Reading a nanobody interface through its substitutions

The target is a DUF1828 domain-containing protein from Lactobacillus, possibly a single domain of it: MDKEQLRTDIGNYVASQTNIVRVDKRTLQIATMMIDSYGDTVYVWVEEGEDHYRVSDDGRILFKLDPGQEDKELYDTAEDIALGSGYEFDEEHCEIYVDIDKKNVAQAAMKLAQLQVAISYLN

The starting binder is a nanobody, numbered sequentially along its chain: QVQLVESGGGLVQAGGSLRLSCAASGRTESIYAMAWFRQAPGKEREFVAAVIRERSILYADSVKGRFTISRDNAKNTVFLQMNSLKPEDTAVYYCAARDPSKGAGPKPRLDYWGQGTQVTVSS

Computed backbone of the complex, before any changes:
Amino acid sequence: MDKEQLRTDIGNYVASQTNIVRVDKRTLQIATMMIDSYGDTVYVWVEEGEDHYRVSDDGRILFKLDPGQEDKELYDTAEDIALGSGYEFDEEHCEIYVDIDKKNVAQAAMKLAQLQVAISYLN
Amino acid sequence: QVQLVESGGGLVQAGGSLRLSCAASGRTESIYAMAWFRQAPGKEREFVAAVIRERSILYADSVKGRFTISRDNAKNTVFLQMNSLKPEDTAVYYCAARDPSKGAGPKPRLDYWGQGTQVTVSS
């Protein structure tokens, strides 16, 4: 197996499994190839700001894990994981996000998808 | 503050349809998420469906494919279209909303709850 061809094949597969739609003037929704503990597609939102981009889960993963919003330890654990991974946590929106430069958006989106998978297994 | 009023409940035969409405009044501009829960006699309240920022929709597995949540762009009303109803869907259905502008303690919660509307599905 050729190493360079395999790298190219992996890249092409990831691209083929990534779907992006524009949801408003400044915001793209990414349906990633990642699947969470529920068997559901993991989504990431990219919102263009004035001097940066916000990459976020739109508050989806925590709402999914505990829609009644009753389990404080779950939320505290998820916050610790997000912060330890270099992401911010907005307690009011239950949103995991990072604000970054354009050149880092793809990396941040893929890492946030992985983070959501990890958090999904906390229940 | 925000008040939520559910309507559209009633008695329907199995296989039938109902459309629930939840009207929000008051200071609704900052509502982040709206959700439906239900509680059958002798059971714990369970999640049914949610819309988050009008960009993310979640369903409980038990209603996927049968129920559809939507939100009026006038932004004061959320709907639950319930098709292919089963006797197991019999419950009081509650609307709930998250308003992050209310300031909260260290964990998220659904800030507002309606009084509920009865749905009875006869066999």

On the target, the site includes helical Arg60, Phe63 and Lys64, a loop from Pro67 to Asp71, and the acidic Glu47, Asp58, Glu92 and Glu95. The nanobody meets it with its three binding loops, CDR1 to CDR3, and part of its framework. All structures and binding changes here are computed predictions, not measurements. Each trial alters the nanobody and is compared with the best design so far.

What does Glu54Leu + Arg109Gly do? The design ranks better, and both substitutions are kept. Position 54 in CDR2 makes no steady contact either way, while position 109 in CDR3 still hydrogen bonds through its backbone to the target's Gln69. Removing a negative charge near an acidic surface may help, as may a more flexible loop, but their effects cannot be separated.

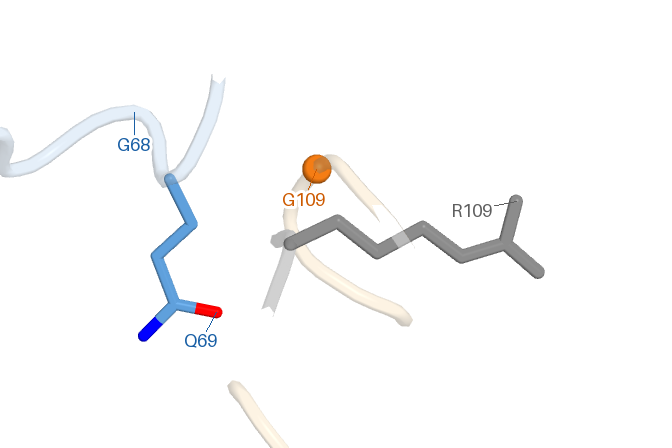
Arg109Gly beside target Gly68 and Gln69, with the old side chain gray, the new one orange and target residues blue. In every panel, a dashed line is a polar contact in that particular model; the discussion ignores those that don't recur across predictions.

How about Pro106Gly, in CDR3? The ranking is about the same, so proline stays. Its ring rests against the target's Glu91 and glycine gives that up, suggesting the contact contributes little.

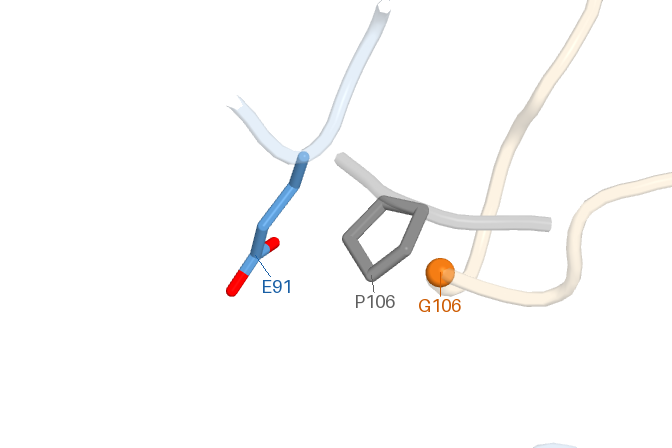
Pro106Gly near target Glu91.

What follows from Leu58Tyr + Arg98Lys? Predicted binding is far weaker. Leu58 in CDR2 normally lies against the target's Arg60, Phe63 and Lys64, while Arg98 in CDR3 hydrogen bonds to target Gln69 and the backbone of Glu92. Lysine keeps the charge but offers fewer bonding directions. The variant has no reliable placement, and either change could be responsible.

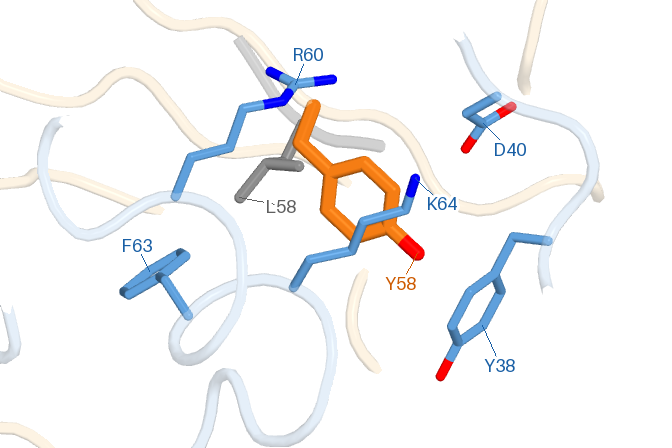
Leu58Tyr with target Arg60, Phe63 and Lys64.

And Leu110Tyr, further along CDR3? This ranks far worse, with no dependable binding geometry. Leucine sits against the target's Gln69, in a space that may not accommodate a rigid ring with a polar tip.

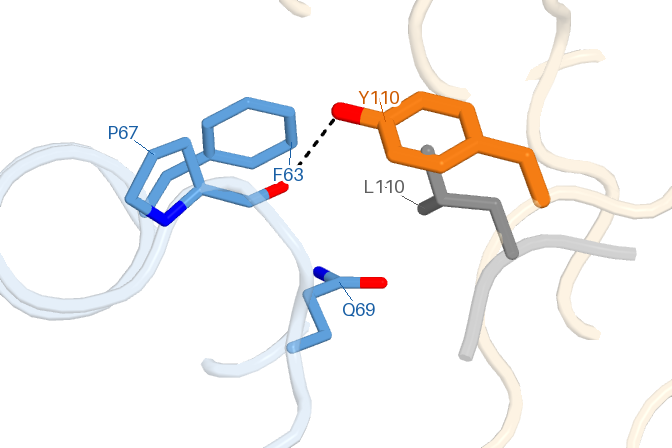
Leu110Tyr among target Phe63, Pro67 and Gln69.

What would you expect of Gly109His? It is expected to reduce affinity. Glycine's backbone hydrogen bond to the target's Gln69 disappears, histidine only grazes the target loop, and the binder's Leu110 loses its contact with Gln69 too. The ring may hinder close approach between the backbones.

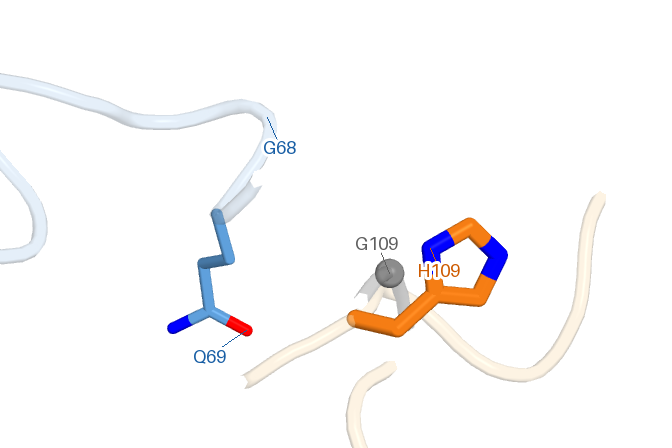
Gly109His beside target Gly68 and Gln69.

How does Leu58Phe + Arg98Leu fare? Far worse in the ranking, and its position on the target is uncertain. A ring replaces the leucine on the target helix, and leucine at 98 cannot make arginine's side-chain hydrogen bonds. The blame cannot be divided.

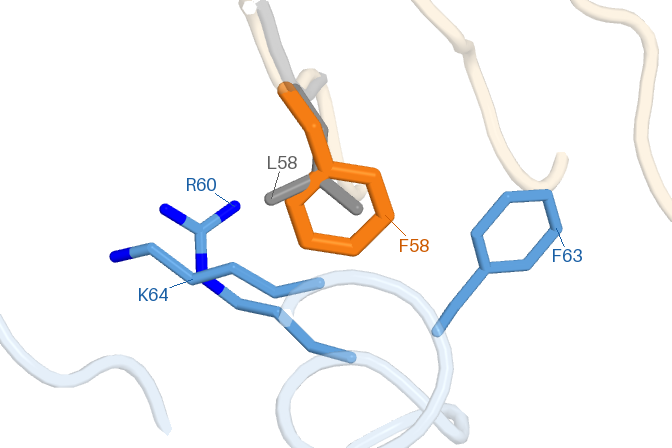
Leu58Phe with target Arg60, Phe63 and Lys64.

What happens with Arg53Gly, in CDR2? Predicted binding is weaker. Arginine forms salt bridges with the target's Glu47 and Asp58, whereas glycine holds no lasting contact. This acidic patch appears to favor a long, positively charged partner.

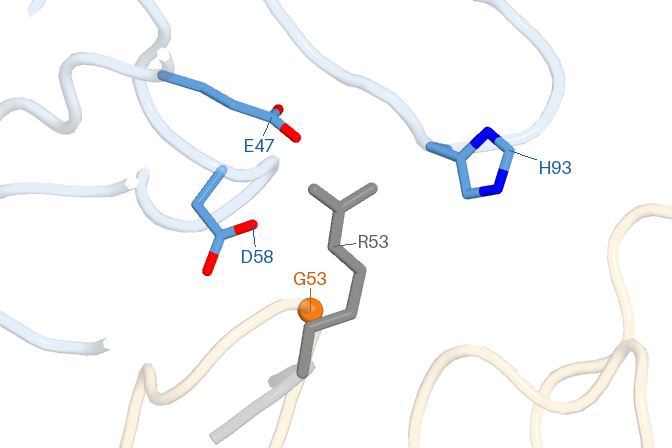
Arg53Gly facing target Glu47, Asp58 and His93.

Where does Ile52Lys + Leu58Tyr land? It ranks worse. Ile52 in CDR2 touches the target's Asp58 and Phe63; lysine keeps the Phe63 contact and hydrogen bonds to the backbone of target Asp58 and Gly59. Tyrosine retains leucine's contacts with target Phe63 and Lys64 but not Arg60. New hydrogen bonds do not guarantee a better design overall.

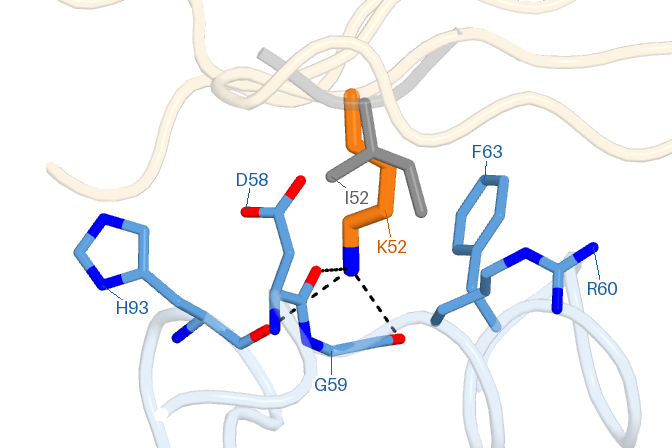
Ile52Lys near target Asp58, Gly59 and Phe63.

What of Gly109Asp? The design ranks worse. The backbone bond to the target's Gln69 goes, and aspartate merely brushes target Gly68. Since histidine loses the same bond, disturbed loop geometry seems a better explanation than charge alone.

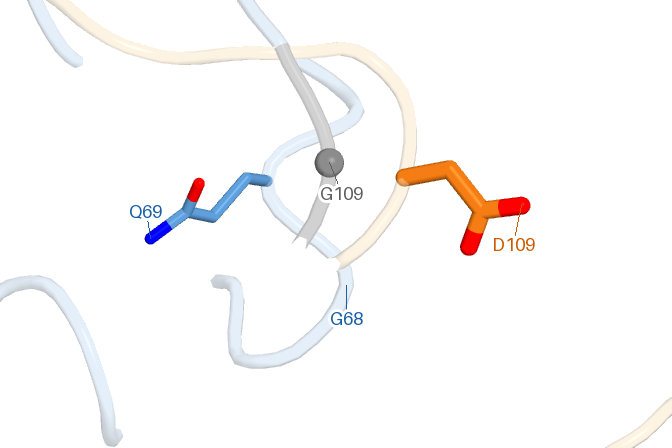
Gly109Asp beside target Gly68 and Gln69.

What comes of Leu58Tyr + Arg98Gln? The pair is expected to reduce affinity greatly. Glutamine can hydrogen bond, but lacks the reach and charge of the arginine that links target Gln69 and Glu92. With no trustworthy placement and position 58 also changed, its own effect remains unknown.

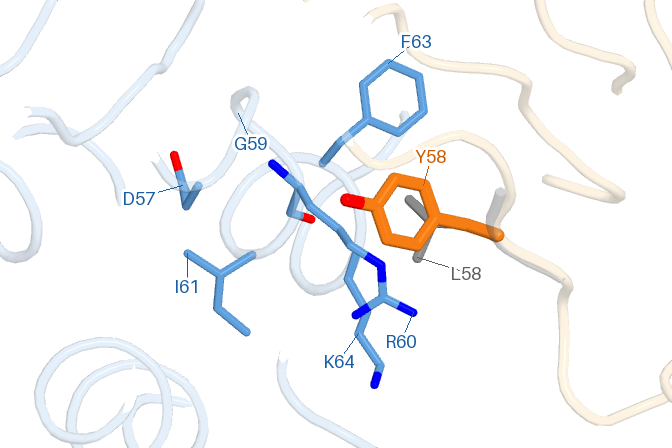
Leu58Tyr laid onto the earlier design's pose, near target Arg60, Phe63 and Lys64.

Does Ile57Met, in CDR2, change anything? Predicted binding is essentially unchanged, and isoleucine stays. It hardly reaches the target's Arg60, while methionine hydrogen bonds to that residue through its backbone. Such a bond needs no particular side chain, which may explain the tolerance.

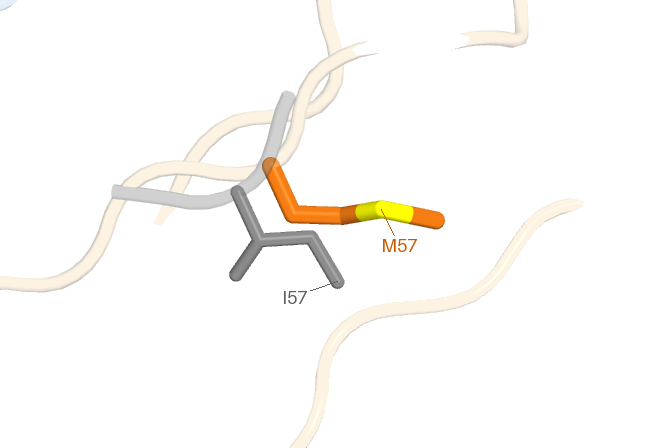
Ile57Met, with no target residue close enough to draw.

How does Arg53Thr + Leu58Tyr compare? It ranks far worse and cannot be placed with confidence. Threonine cannot form the salt bridges to target Glu47 and Asp58, and tyrosine adds bulk against the target helix. Both may contribute.

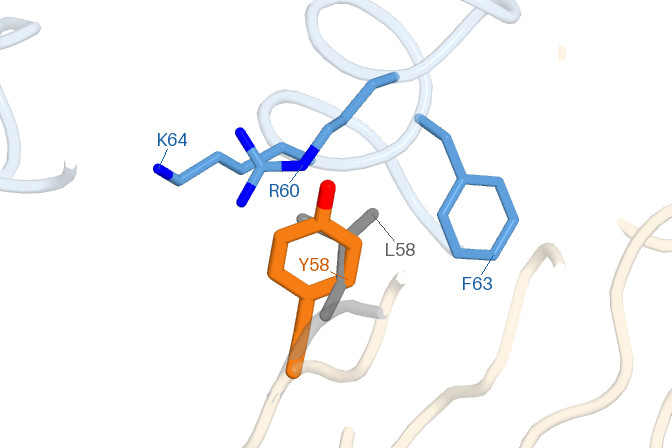
Leu58Tyr against target Arg60, Phe63 and Lys64.

What about Pro108Lys, in CDR3? It is expected to enhance affinity, and it is carried forward. Both residues only skim the target's Gln69, so their own contacts do not explain this. Nearby, the binder's Pro106 gains contacts with target Gln69 and Tyr75, suggesting that removing proline's constraint lets the loop resettle.

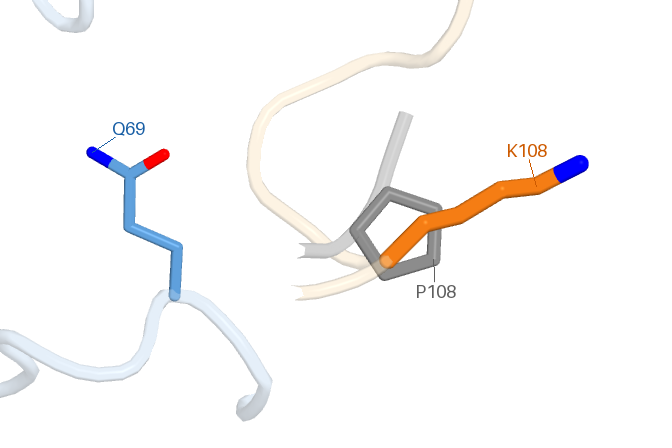
Pro108Lys near target Gln69.

What does Pro106Gly + Lys107Gly do to the same loop? Predicted binding is stronger, and both are kept. Position 106 loosens its contacts with target Gln69, Tyr75 and Cys94, while 107 trades contact with target Lys72 for a backbone hydrogen bond to Gln69. Flexibility may permit that pairing. Pro106Gly alone was neutral, but in an earlier design, so the credit stays with the pair.

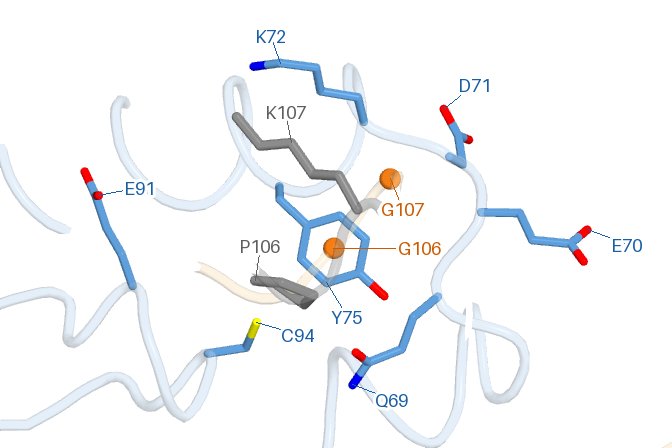
Pro106Gly + Lys107Gly near target Gln69, Lys72, Tyr75 and Cys94.

And Leu58Phe + Gly109Arg? The variant ranks far worse, with no reliable arrangement on the target. It changes both the contact with the target helix and the glycine bonded to target Gln69. The starting arginine also made a backbone bond to Gln69, so we cannot assume it is the cause.

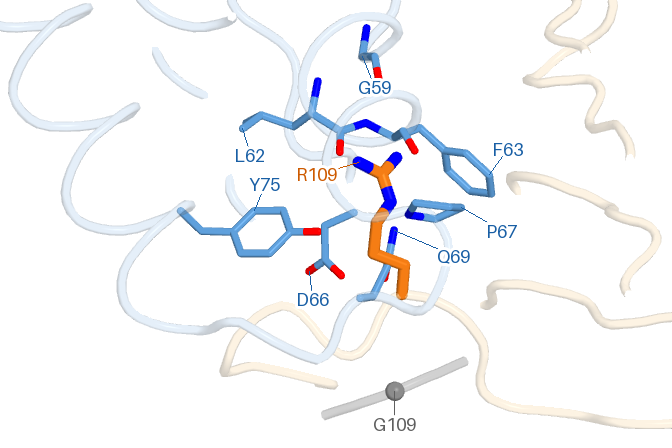
Gly109Arg laid onto the earlier design's pose, near target Phe63, Pro67 and Gln69.

What is the effect of Ile52Leu? It ranks better and joins the best design so far. Isoleucine at this stage touches only the target's Phe63, whereas leucine also reaches target Asp58 and Arg60. The binder's framework Phe47 gains contact with Phe63 as well. Moving the branch one carbon outward seems to improve the fit without adding size.

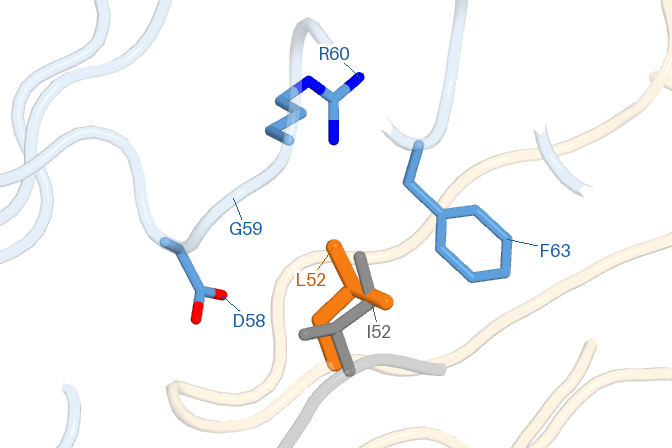
Ile52Leu among target Asp58, Arg60 and Phe63.

How does Arg53Thr + Leu110Ser turn out? Predicted binding is much weaker. Arginine's salt bridges, now to target Glu47 and Glu95, vanish, and threonine scarcely meets target Asp58. Serine gives up leucine's contact with target Gln69. Charge pairing and packing are lost together, so neither can take all the blame.

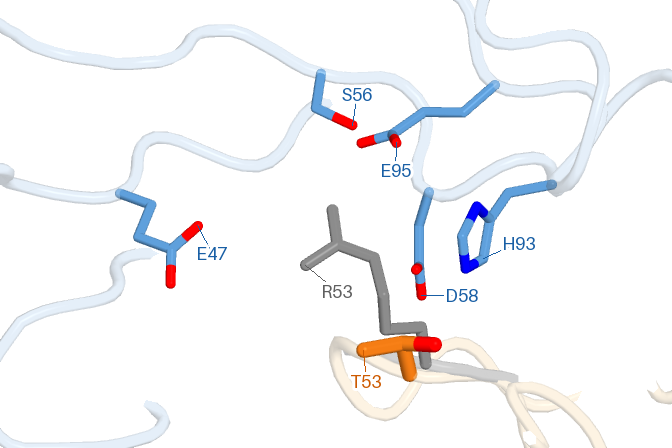
Arg53Thr facing target Glu47, Asp58 and Glu95.

What does Leu58Phe do by itself? It ranks far worse. Phenylalanine touches the same target residues as leucine, Arg60, Phe63 and Lys64, but other contacts disappear: binder Leu52 with target Arg60, binder Phe37 with target Pro67, and the salt bridge from binder Lys64 to target Asp40. The ring may shift the surrounding interface, and could account for much of the loss in the pairs containing it.

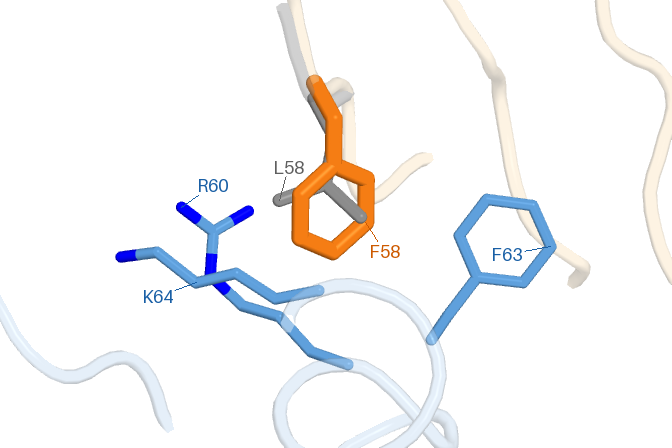
Leu58Phe against target Arg60, Phe63 and Lys64.

The best design overall carries Ile52Leu + Glu54Leu + Pro106Gly + Lys107Gly + Pro108Lys + Arg109Gly. It ranks far better than the start, and its interface is predicted with confidence: QVQLVESGGGLVQAGGSLRLSCAASGRTESIYAMAWFRQAPGKEREFVAAVLRLRSILYADSVKGRFTISRDNAKNTVFLQMNSLKPEDTAVYYCAARDPSKGAGGGKGLDYWGQGTQVTVSS

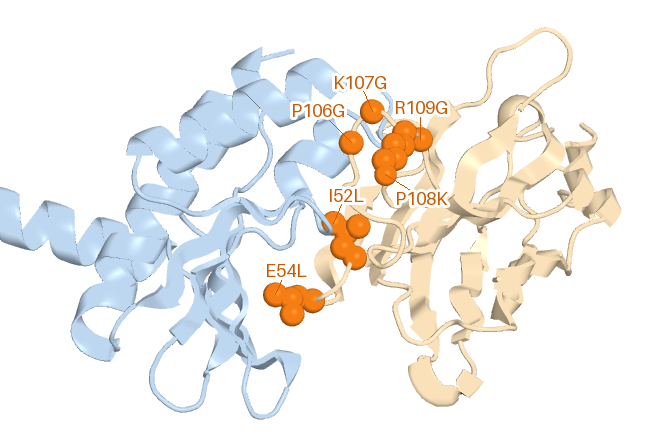
The final complex, with the target pale blue, the binder pale orange and side chains that differ from the start as orange spheres.

So what does this target want? Around its Phe63, the predictions favor close hydrophobic packing from the binder's Phe47, Ala50, Leu52 and Leu58. At its acidic patch they favor binder Arg53, with Leu54 alongside, resting on target Trp45, Glu47 and Asp58. At its Gln69 they favor a flexible CDR3, whose Gly107, Lys108 and Gly109 all hydrogen bond backbone to backbone, followed by Leu110. Binder Arg98 bonds to target Gln69 and Glu92 and seems worth keeping, though it is never changed alone. The predictions argue against aromatic rings at binder position 58, tyrosine at 110, histidine or aspartate at 109, and removing the long, charged side chain at 53.